# Recognition of a DUF6968 protein by a nanobody

The target was a DUF6968 domain-containing protein from Rhodobacterales.

Target sequence: MGEPFVVRVYQIDGQDVECRFFQPKKDRGDYLCRYEIDLQGKPRIFHGYGVDQVQALLLAMQNAHVDLLVLRDRSRRRVEWFGDENLGLPIADGIQDLAPKNSY

Starting nanobody, numbered sequentially along the chain: QVKLQESGGGLVQPGESLTLSCAVSVRYFENYILGWYRQAPGKQREMVASIRGFGTADYLDSVKGRFTVSRDNTKNTVKLQMNSLKPEDTAIYYCNAYYDGILDPENYWGQGTQVTVSS

In silico complex, binder last:
């Protein structure tokens, strides 16, 4: 599927895990942004959708943030960015309680 | 706690219209793929319409041109406008919200609303 557009490395239970975002592309009248999160040595592939490239990327990053917070909250995984619980991604208004500190 | 609440079903004559509505209480509504499915007695549930993001929709071939799905991301609602209804459209219609999440896919269903088109 081509090279990732931007990449961030998180630590999940002390293991480096890549979170890769791919260039948003037009798809069926809106935009699709693929993102991947490596778990247990395998990439898990997901998508965000938006009306333009910027929104598709923002919602893909927002989805990735949801995924990481769900791992922390429901699977009790330690999820960190540069040793901090701040994950540095856009956050949906309805889940701000899962991300008590969020900055970029 | 996630709830999907459908409304707007009923009994109509062939050629008439109905609007189904579903209120969806998920936390990150804009990230879900929303849909309408239907199930007639003795048949498998089938996708009627789905809509992602801010408006890209897919339709079952037999309803294309007659049905229109829409979503309001500020009110967390998804609607199905059903025009030119036929007896073959008689079914229980279900609202669906899907999010492909990292632990497990989130796949929520409403209780269904009956649509009956008299023959």
């Amino acid at each position: 599927m081509g090279e990732p557009f931007v990449v961030r490395v998180y630590q999940i239970d002390g293991q480096d895990v890549e979170c890769r975002f791919f260039q948003p592309k037009k798809d069926r009248g809106d935009y699709l942004c693929r993102y991947e999160i490596d778990l247990q040595g395998k990439p898990r592939i997901f998508h965000g959708y938006g009306v333009d490239q910027v929104q598709a990327l923002l919602l893909a990053m927002q989805n990735a943030h949801v995924d990481l917070l769900v791992l922390r909250d429901r699977s009790r995984r330690r999820v960190e960015w540069f040793g901090d619980e701040n994950l540095g991604l856009p956050i949906a208004d309805g889940i701000q309680d899962l991300a008590p500190k969020n900055s970029y | 706690q996630v709830k999907l609440q459908e409304s707007g079903g009923g009994l109509v004559q062939p050629g008439e219209s109905l609007t189904l509505s579903c209120a969806v209480s998920v936390r990150y509504f804009e990230n879900y793929i929303l849909g309408w499915y239907r199930q007639a007695p003795g048949k498998q549930r089938e996708m009627v319409a789905s809509i992602r993001g801010f408006g890209t929709a897919d339709y079952l071939d037999s309803v294309k041109g007659r049905f229109t799905v829409s979503r309001d991301n500020t009110k967390n609602t998804v609607k199905l406008q059903m025009n030119s209804l036929k007896p073959e459209d008689t079914a229980i219609y279900y609202c669906n919200a899907y999010y492909d999440g990292i632990l497990d896919p989130e796949n929520y269903w409403g209780q269904g609303t009956q649509v009956t088109v008299s023959s």

All structures and binding effects described here came from computation rather than measurement.

## 1. E30R, G55R, A57T

The predicted effect of E30R, G55R and A57T was favorable for binding. In the binder's CDR2, G55 and A57 had made no stable contacts. R55 now lay against target G29 and hydrogen-bonded to its backbone, while the backbones of R55 and T57 bonded to target D30 and R28, respectively. Binder F54 also gained a backbone bond to target D30, although binder R52 lost its salt bridge there.

Position 30 in CDR1 stayed peripheral, so the closer fit of CDR2 to this target loop was the likelier source of the gain. This mutant became the template, the design on which further mutations were made.

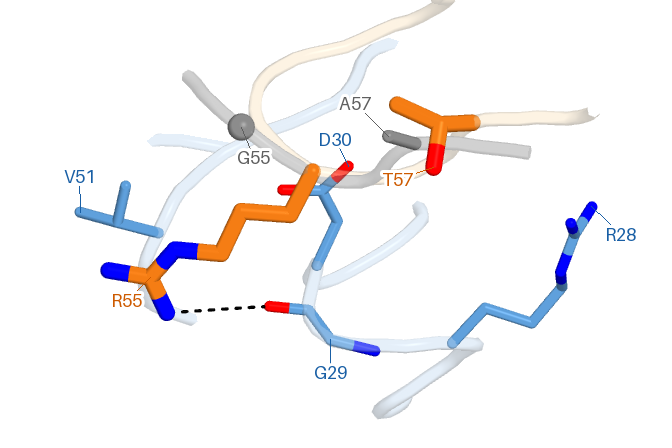
G55R and A57T beside target R28, G29, D30 and V51, with old side chains in gray, new ones in orange and target residues in blue. The close-ups each come from a single predicted structure, whose polar contacts are dashed; only those that persist from model to model count as bonds in the text.

## 2. G53E, D100E, E106V

With G53E, D100E and E106V, the binder was predicted to rank far below the template. In CDR3, salt bridges from D100 to target R44 and from E106 to target R74 both disappeared. In CDR2, E53 reached target L59, but binder F54 and R55 lost their backbone bonds to target D30. Replacing glycine may have distorted the loop, though that cost could not be separated from the lost charge pairs.

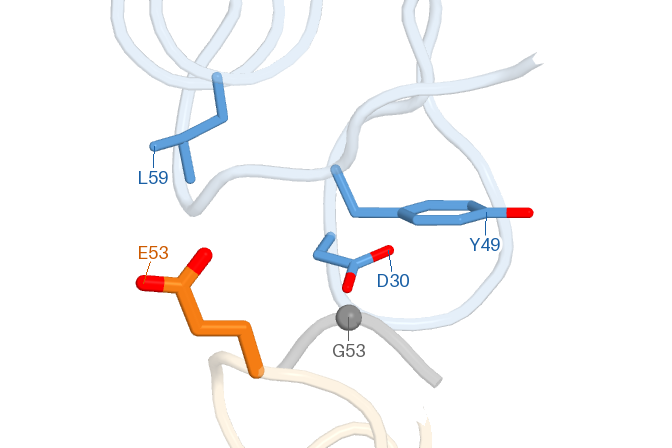
G53E with target D30, Y49 and L59.

## 3. F54Y, Y99I, G101D

The F54Y, Y99I, G101D mutant was modelled as a worse binder than the template. Binder Y54 kept most of the phenylalanine's contacts. In CDR3, however, I99 could not replace the tyrosine's hydrogen bond to D67 on a target helix, and D101 put a negative charge near that same aspartate. Removing a partner of this acid while adding a repelling group plausibly explained the decline.

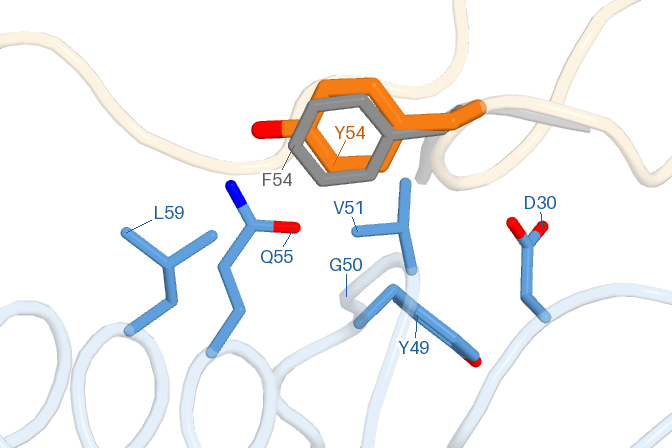
F54Y among target D30, Y49, G50, V51, Q55 and L59.

## 4. R27Y, T57M, L103D

In computed binding, the R27Y, T57M, L103D mutant underperformed the template. R27 in CDR1 had formed a salt bridge with target D97 and a hydrogen bond to the backbone of G94, whereas tyrosine only grazed that loop. Binder L103 had rested on target V70, L71 and R74. Aspartate kept only V70 of these and added a hydrogen bond to S75, probably a poor exchange on a partly nonpolar surface. Binder M57 preserved the backbone bond to target R28, making it the least obvious cause.

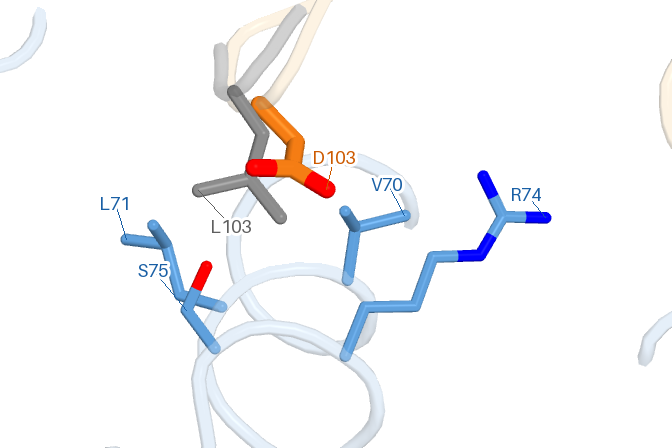
L103D with target V70, L71, R74 and S75.

## 5. T56E

T56E pushed predicted binding downward. The threonine in CDR2 had hydrogen-bonded to target D30 through both backbone and side chain. Glutamate kept the backbone bond and gained a salt bridge with target R28, but it lacked the hydroxyl and brought its charge close to target D27. A small hydrogen-bond donor apparently suited this acidic loop better than a carboxylate did.

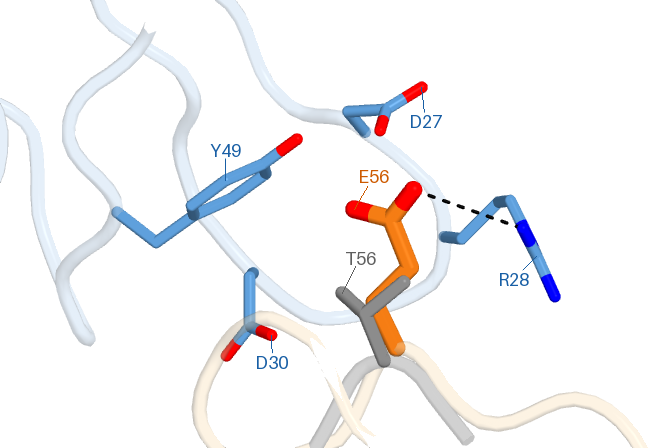
T56E with target D27, R28, D30 and Y49.

## 6. F54Y, Y99T, I102D

The affinity of the F54Y, Y99T, I102D mutant was estimated to be far lower than that of the template. I102 in CDR3 had nestled among target I37, L39, F46, D67 and L71, a largely hydrophobic site ill suited to a negative charge. Aspartate gave up that packing and made a backbone bond with target I45. Binder T99 lost the bond to target D67, Y54 lost contact with target L59, and the whole nanobody shifted. Emptying the hydrophobic site was a likely contributor, although no mutant isolated it.

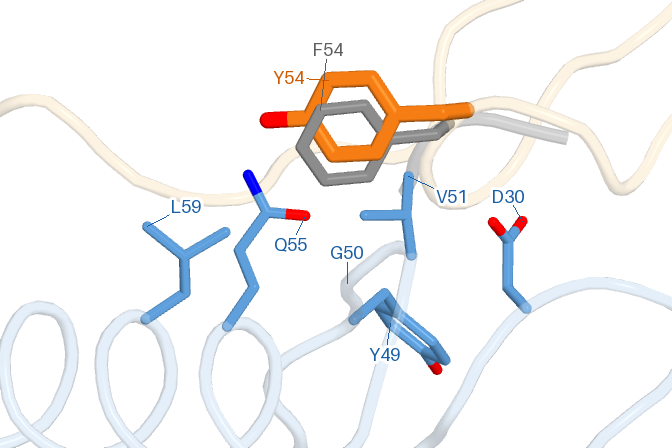
F54Y beside target D30, Y49, G50, V51, Q55 and L59.

## 7. T57S

The computed effect of T57S was unfavorable for binding. The backbone bond from this CDR2 position to target R28 was lost, and a new bond from binder R52 to target Y49 did not compensate. Threonine and methionine had supported the backbone bond while alanine and serine had not, suggesting that a larger side chain helped to position the main chain.

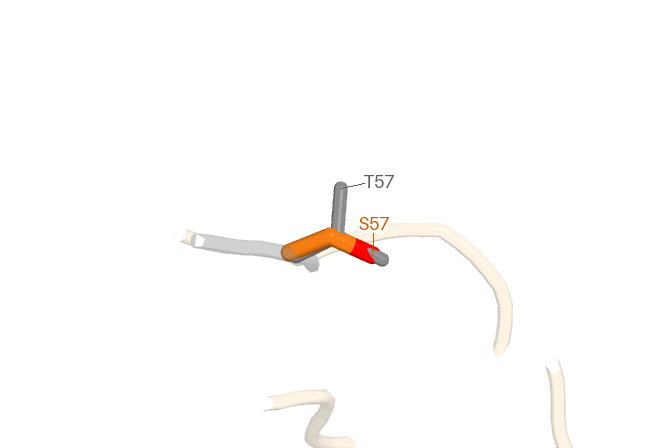
T57S, with no target residue near enough to be drawn.

## 8. R30G, F54A, T56S

With R30G, F54A and T56S, the binder was predicted to rank alongside the template, which was retained. Binder R30 had made little contact to begin with. A54 gave up the ring's packing against target Y49, G50, V51, Q55 and L59 but kept its backbone bond to D30. Binder S56 preserved the hydroxyl bond to target D30 and added one to the backbone of D27. Either the ring mattered less than its contacts implied, or gains here and in CDR1 offset its removal.

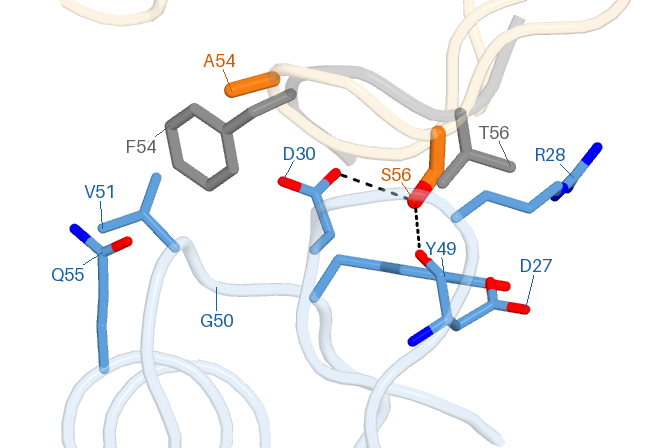
T56S and F54A with target D27, D30, Y49, G50, V51 and Q55.

## 9. N31S

The N31S mutant was modelled as a better binder than the template. In CDR1, the asparagine had simply rested against N63 on the target helix, whereas serine hydrogen-bonded to it. Binder Y99 also gained packing against target V66. The shorter side chain seemed to place its polar group better in this setting, and the mutant became the template.

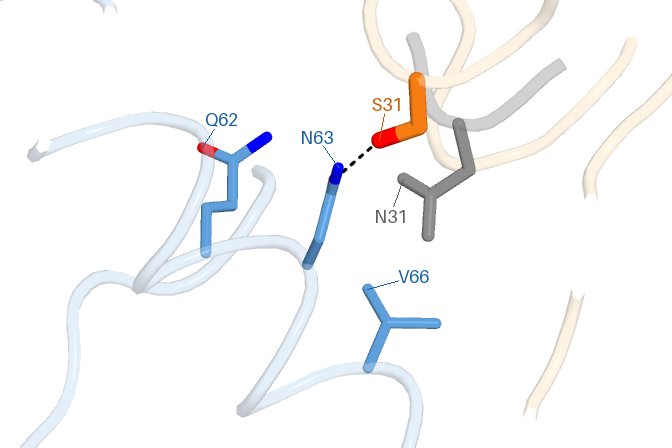
N31S with target Q62, N63 and V66.

## 10. Y28I, F54L, T56Y

In predicted binding, the Y28I, F54L, T56Y mutant fell far short of the template. I28 in CDR1 still touched target V66 and I95, while the packing of binder L54 shrank to target V51 alone. Binder Y56 spread over target D27, R28, L32 and Y49 but lost the side-chain bond to D30, and binder R52 lost its salt bridge to target D27. The bulky ring may have displaced polar interactions worth more than the surface it covered.

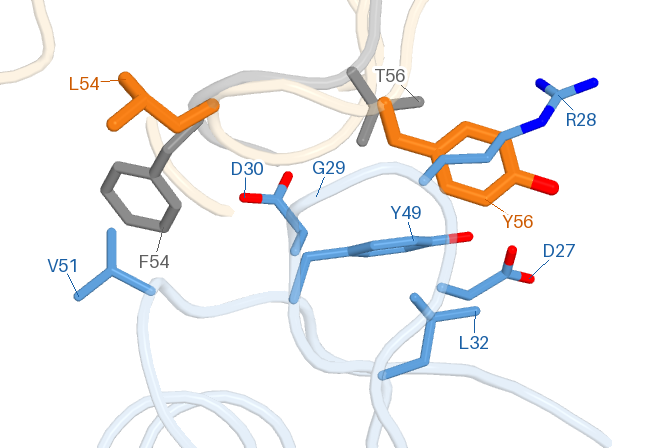
T56Y and F54L with target D27, R28, D30, L32, Y49 and V51.

## 11. G53R, R55N, T56Y

Together, G53R, R55N and T56Y drove predicted binding sharply downward. The mutant could not be placed reliably on the target, so no new contacts were available to explain the result. In the template, binder R55 and T56 had both bonded to target D30, with G53 lying close by. Large side chains at 53 and 56 may have prevented that close approach.

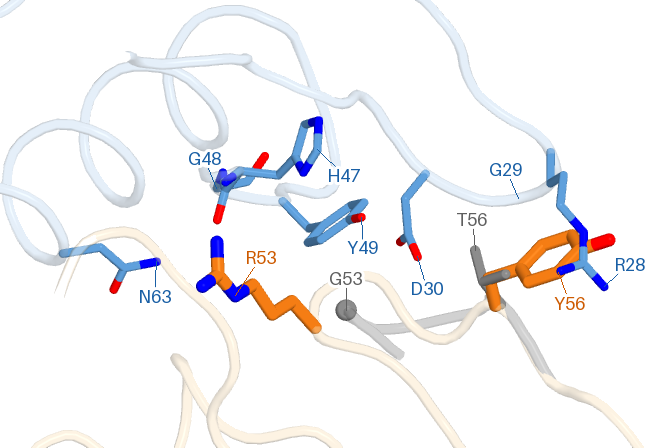
T56Y and G53R, overlaid on the template's pose, with target R28, G29, D30, H47, G48, Y49 and N63.

## 12. T56I, D58M, D100S

The affinity of the T56I, D58M, D100S mutant was estimated to be lower than that of the template. Binder I56, branched like threonine but without a hydroxyl, touched the target loop yet no longer hydrogen-bonded to its D30. D58M removed a salt bridge to target R28, and the bridge from binder R52 to target D27 also vanished. Binder position 100 made only glancing contact before and after, so the loss of polar pairing in CDR2 seemed the likelier cause.

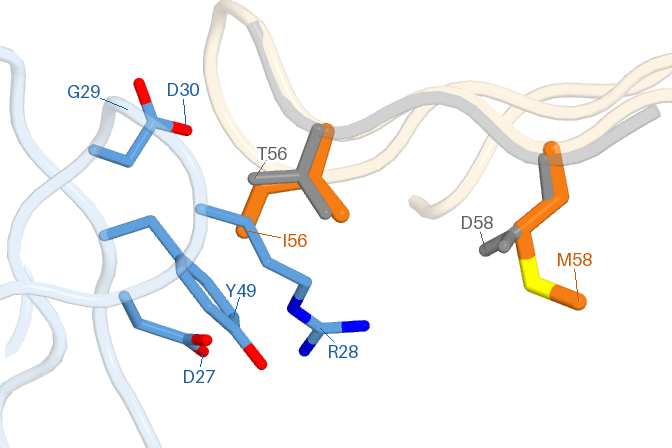
T56I and D58M with target D27, R28, G29, D30 and Y49.

## 13. Y99F

The predicted effect of Y99F was about neutral for binding, and the template was kept. Removing this CDR3 hydroxyl eliminated hydrogen bonds to target D67 and the backbone of N63. The ring still lay against target V66, and the backbone of binder I102 gained a bond to target D67. The hydroxyl thus appeared dispensable when the ring remained, perhaps because the aspartate found another partner.

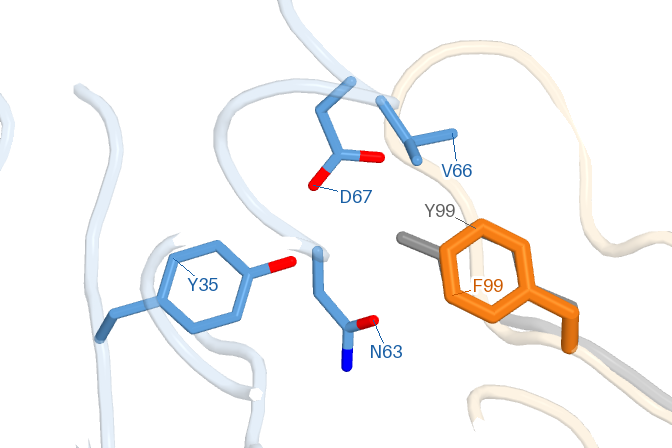
Y99F with target Y35, N63, V66 and D67.

## 14. G53V, Y99F, D100S

With G53V, Y99F and D100S, the binder was expected to rank far below the template. Y99F alone had been tolerated, and D100S altered only a marginal contact, which pointed toward G53V without proving it responsible. The valine pressed against target Y49 and L59, while binder F54 lost its backbone bond to target D30 and binder R55 drew away from target G29. As in the G53E mutant, new packing came with a looser hold on the target loop.

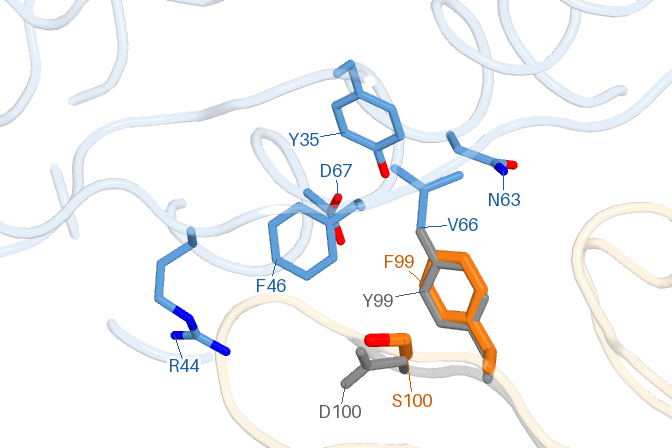
Y99F and D100S with target Y35, R44, F46, N63, V66 and D67.

## 15. S31N, Y32R, D104G

The S31N, Y32R, D104G mutant was modelled as a better binder than the template and replaced it. The restored asparagine in CDR1 now hydrogen-bonded to target Q62 and N63. Binder Y28 and I102 gained backbone bonds to target D93 and D67, respectively, although binder L103 lost some packing.

Neither position 32 nor position 104 of the binder held a stable target contact before or after. Because serine had earlier outperformed asparagine, these accompanying mutations may have acted indirectly, through loop shape or a more positive charge near an acidic surface.

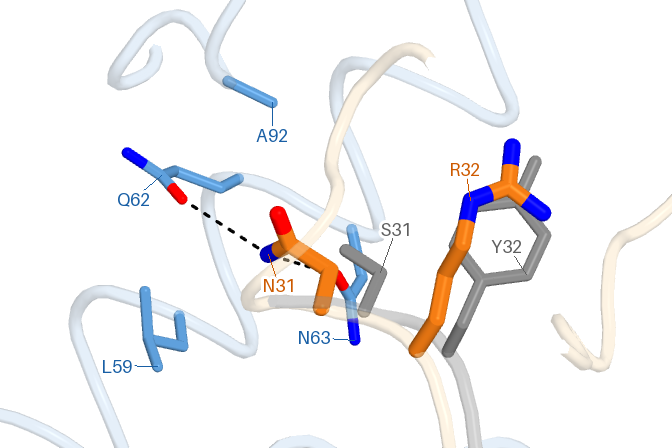
S31N and Y32R with target L59, Q62, N63 and A92.

## 16. F54Q

The computed binding of the F54Q mutant paralleled that of the template, which stayed in place. Glutamine retained the backbone bond to target D30 and contact with V51, but lost the ring's contacts with target G50, Q55 and L59. Together with the F54A mutant, this suggested that the main chain mattered more than the aromatic ring at this CDR2 position.

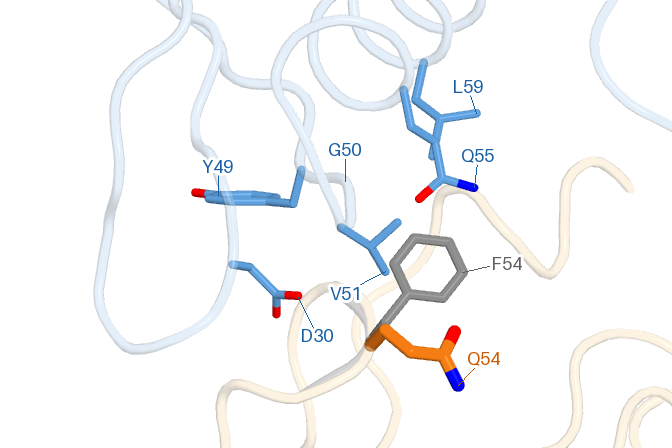
F54Q with target D30, Y49, G50, V51, Q55 and L59.

## 17. N31Y

N31Y pushed predicted binding steeply downward. The tyrosine touched target L59, Q62, N63 and A92 and still hydrogen-bonded to Q62, but no longer to N63. Binder Y99 also lost both its bond and its packing with target N63. A site that had accepted serine and asparagine was probably too tight for a ring, which disturbed the neighboring CDR3 contacts.

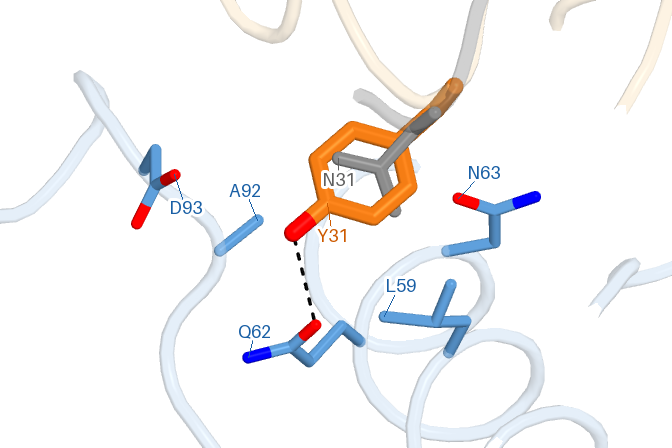
N31Y with target L59, Q62, N63, A92 and D93.

## 18. R55G, L103F, E106Q

The affinity of the R55G, L103F, E106Q mutant was estimated to be lower than that of the template. Binder R55 had bonded to the backbones of target G29 and V51 and formed a salt bridge with D30. Glycine did none of this, and binder F54 lost its own bond to target D30. In CDR3, neutral Q106 gave up the salt bridge to target R74. The added contact of binder F103 with target L71 was apparently too little to offset these losses.

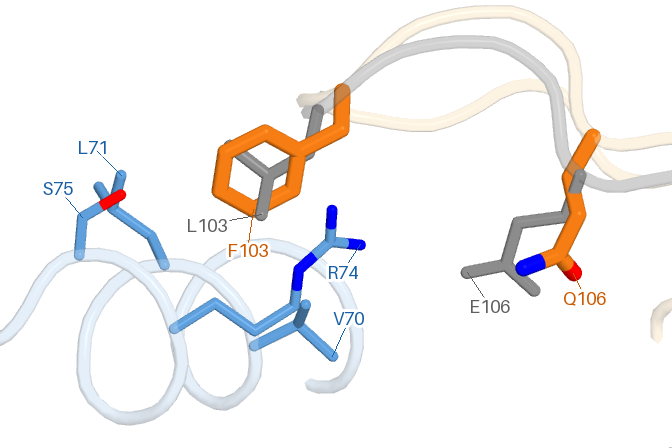
L103F and E106Q with target V70, L71, R74 and S75.

## What the predictions favored

The best design was mutant 15, which had a confidently modelled interface and was predicted to bind far better than the starting nanobody. It carried E30R, Y32R, G55R, A57T and D104G, with position 31 returned to asparagine.

Final sequence: QVKLQESGGGLVQPGESLTLSCAVSVRYFRNRILGWYRQAPGKQREMVASIRGFRTTDYLDSVKGRFTVSRDNTKNTVKLQMNSLKPEDTAIYYCNAYYDGILGPENYWGQGTQVTVSS

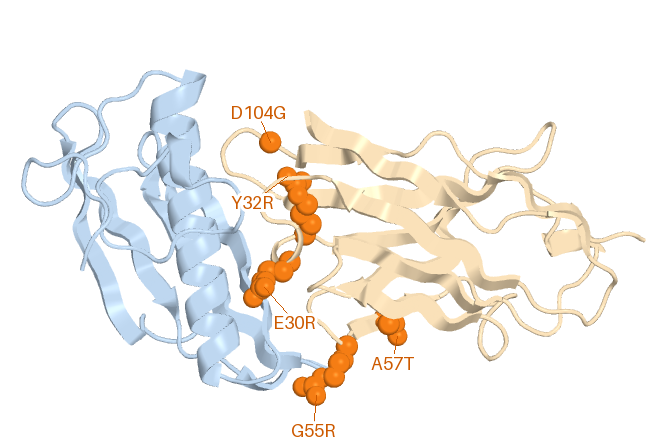
The final complex, with the target in pale blue, the binder in pale orange and side chains that differ from the start as orange spheres.

The predictions favored a CDR2 fitted closely to target residues D27 to D30 through backbone bonds from binder positions 54 to 57. The preferred residues were glycine at 53, arginine at 55, a small hydroxyl side chain at 56 and threonine at 57, flanked by the charge partners R52 and D58. Position 54 was more permissive.

Along the target helix and neighboring strands, they favored a small polar binder residue at 31, an aromatic ring at 99 and aliphatic side chains at 102 and 103. Binder R27 and E106 were also best retained, although these preferences, like several others, rested on combined mutations.

The changes to avoid in the binder were any side chain at 53, bulk at 31 or 56, and negative charge at 56 or 101 to 103. Extra contact area repeatedly failed to raise predicted binding when it came at the expense of the hydrogen bonds around target D30 and N63.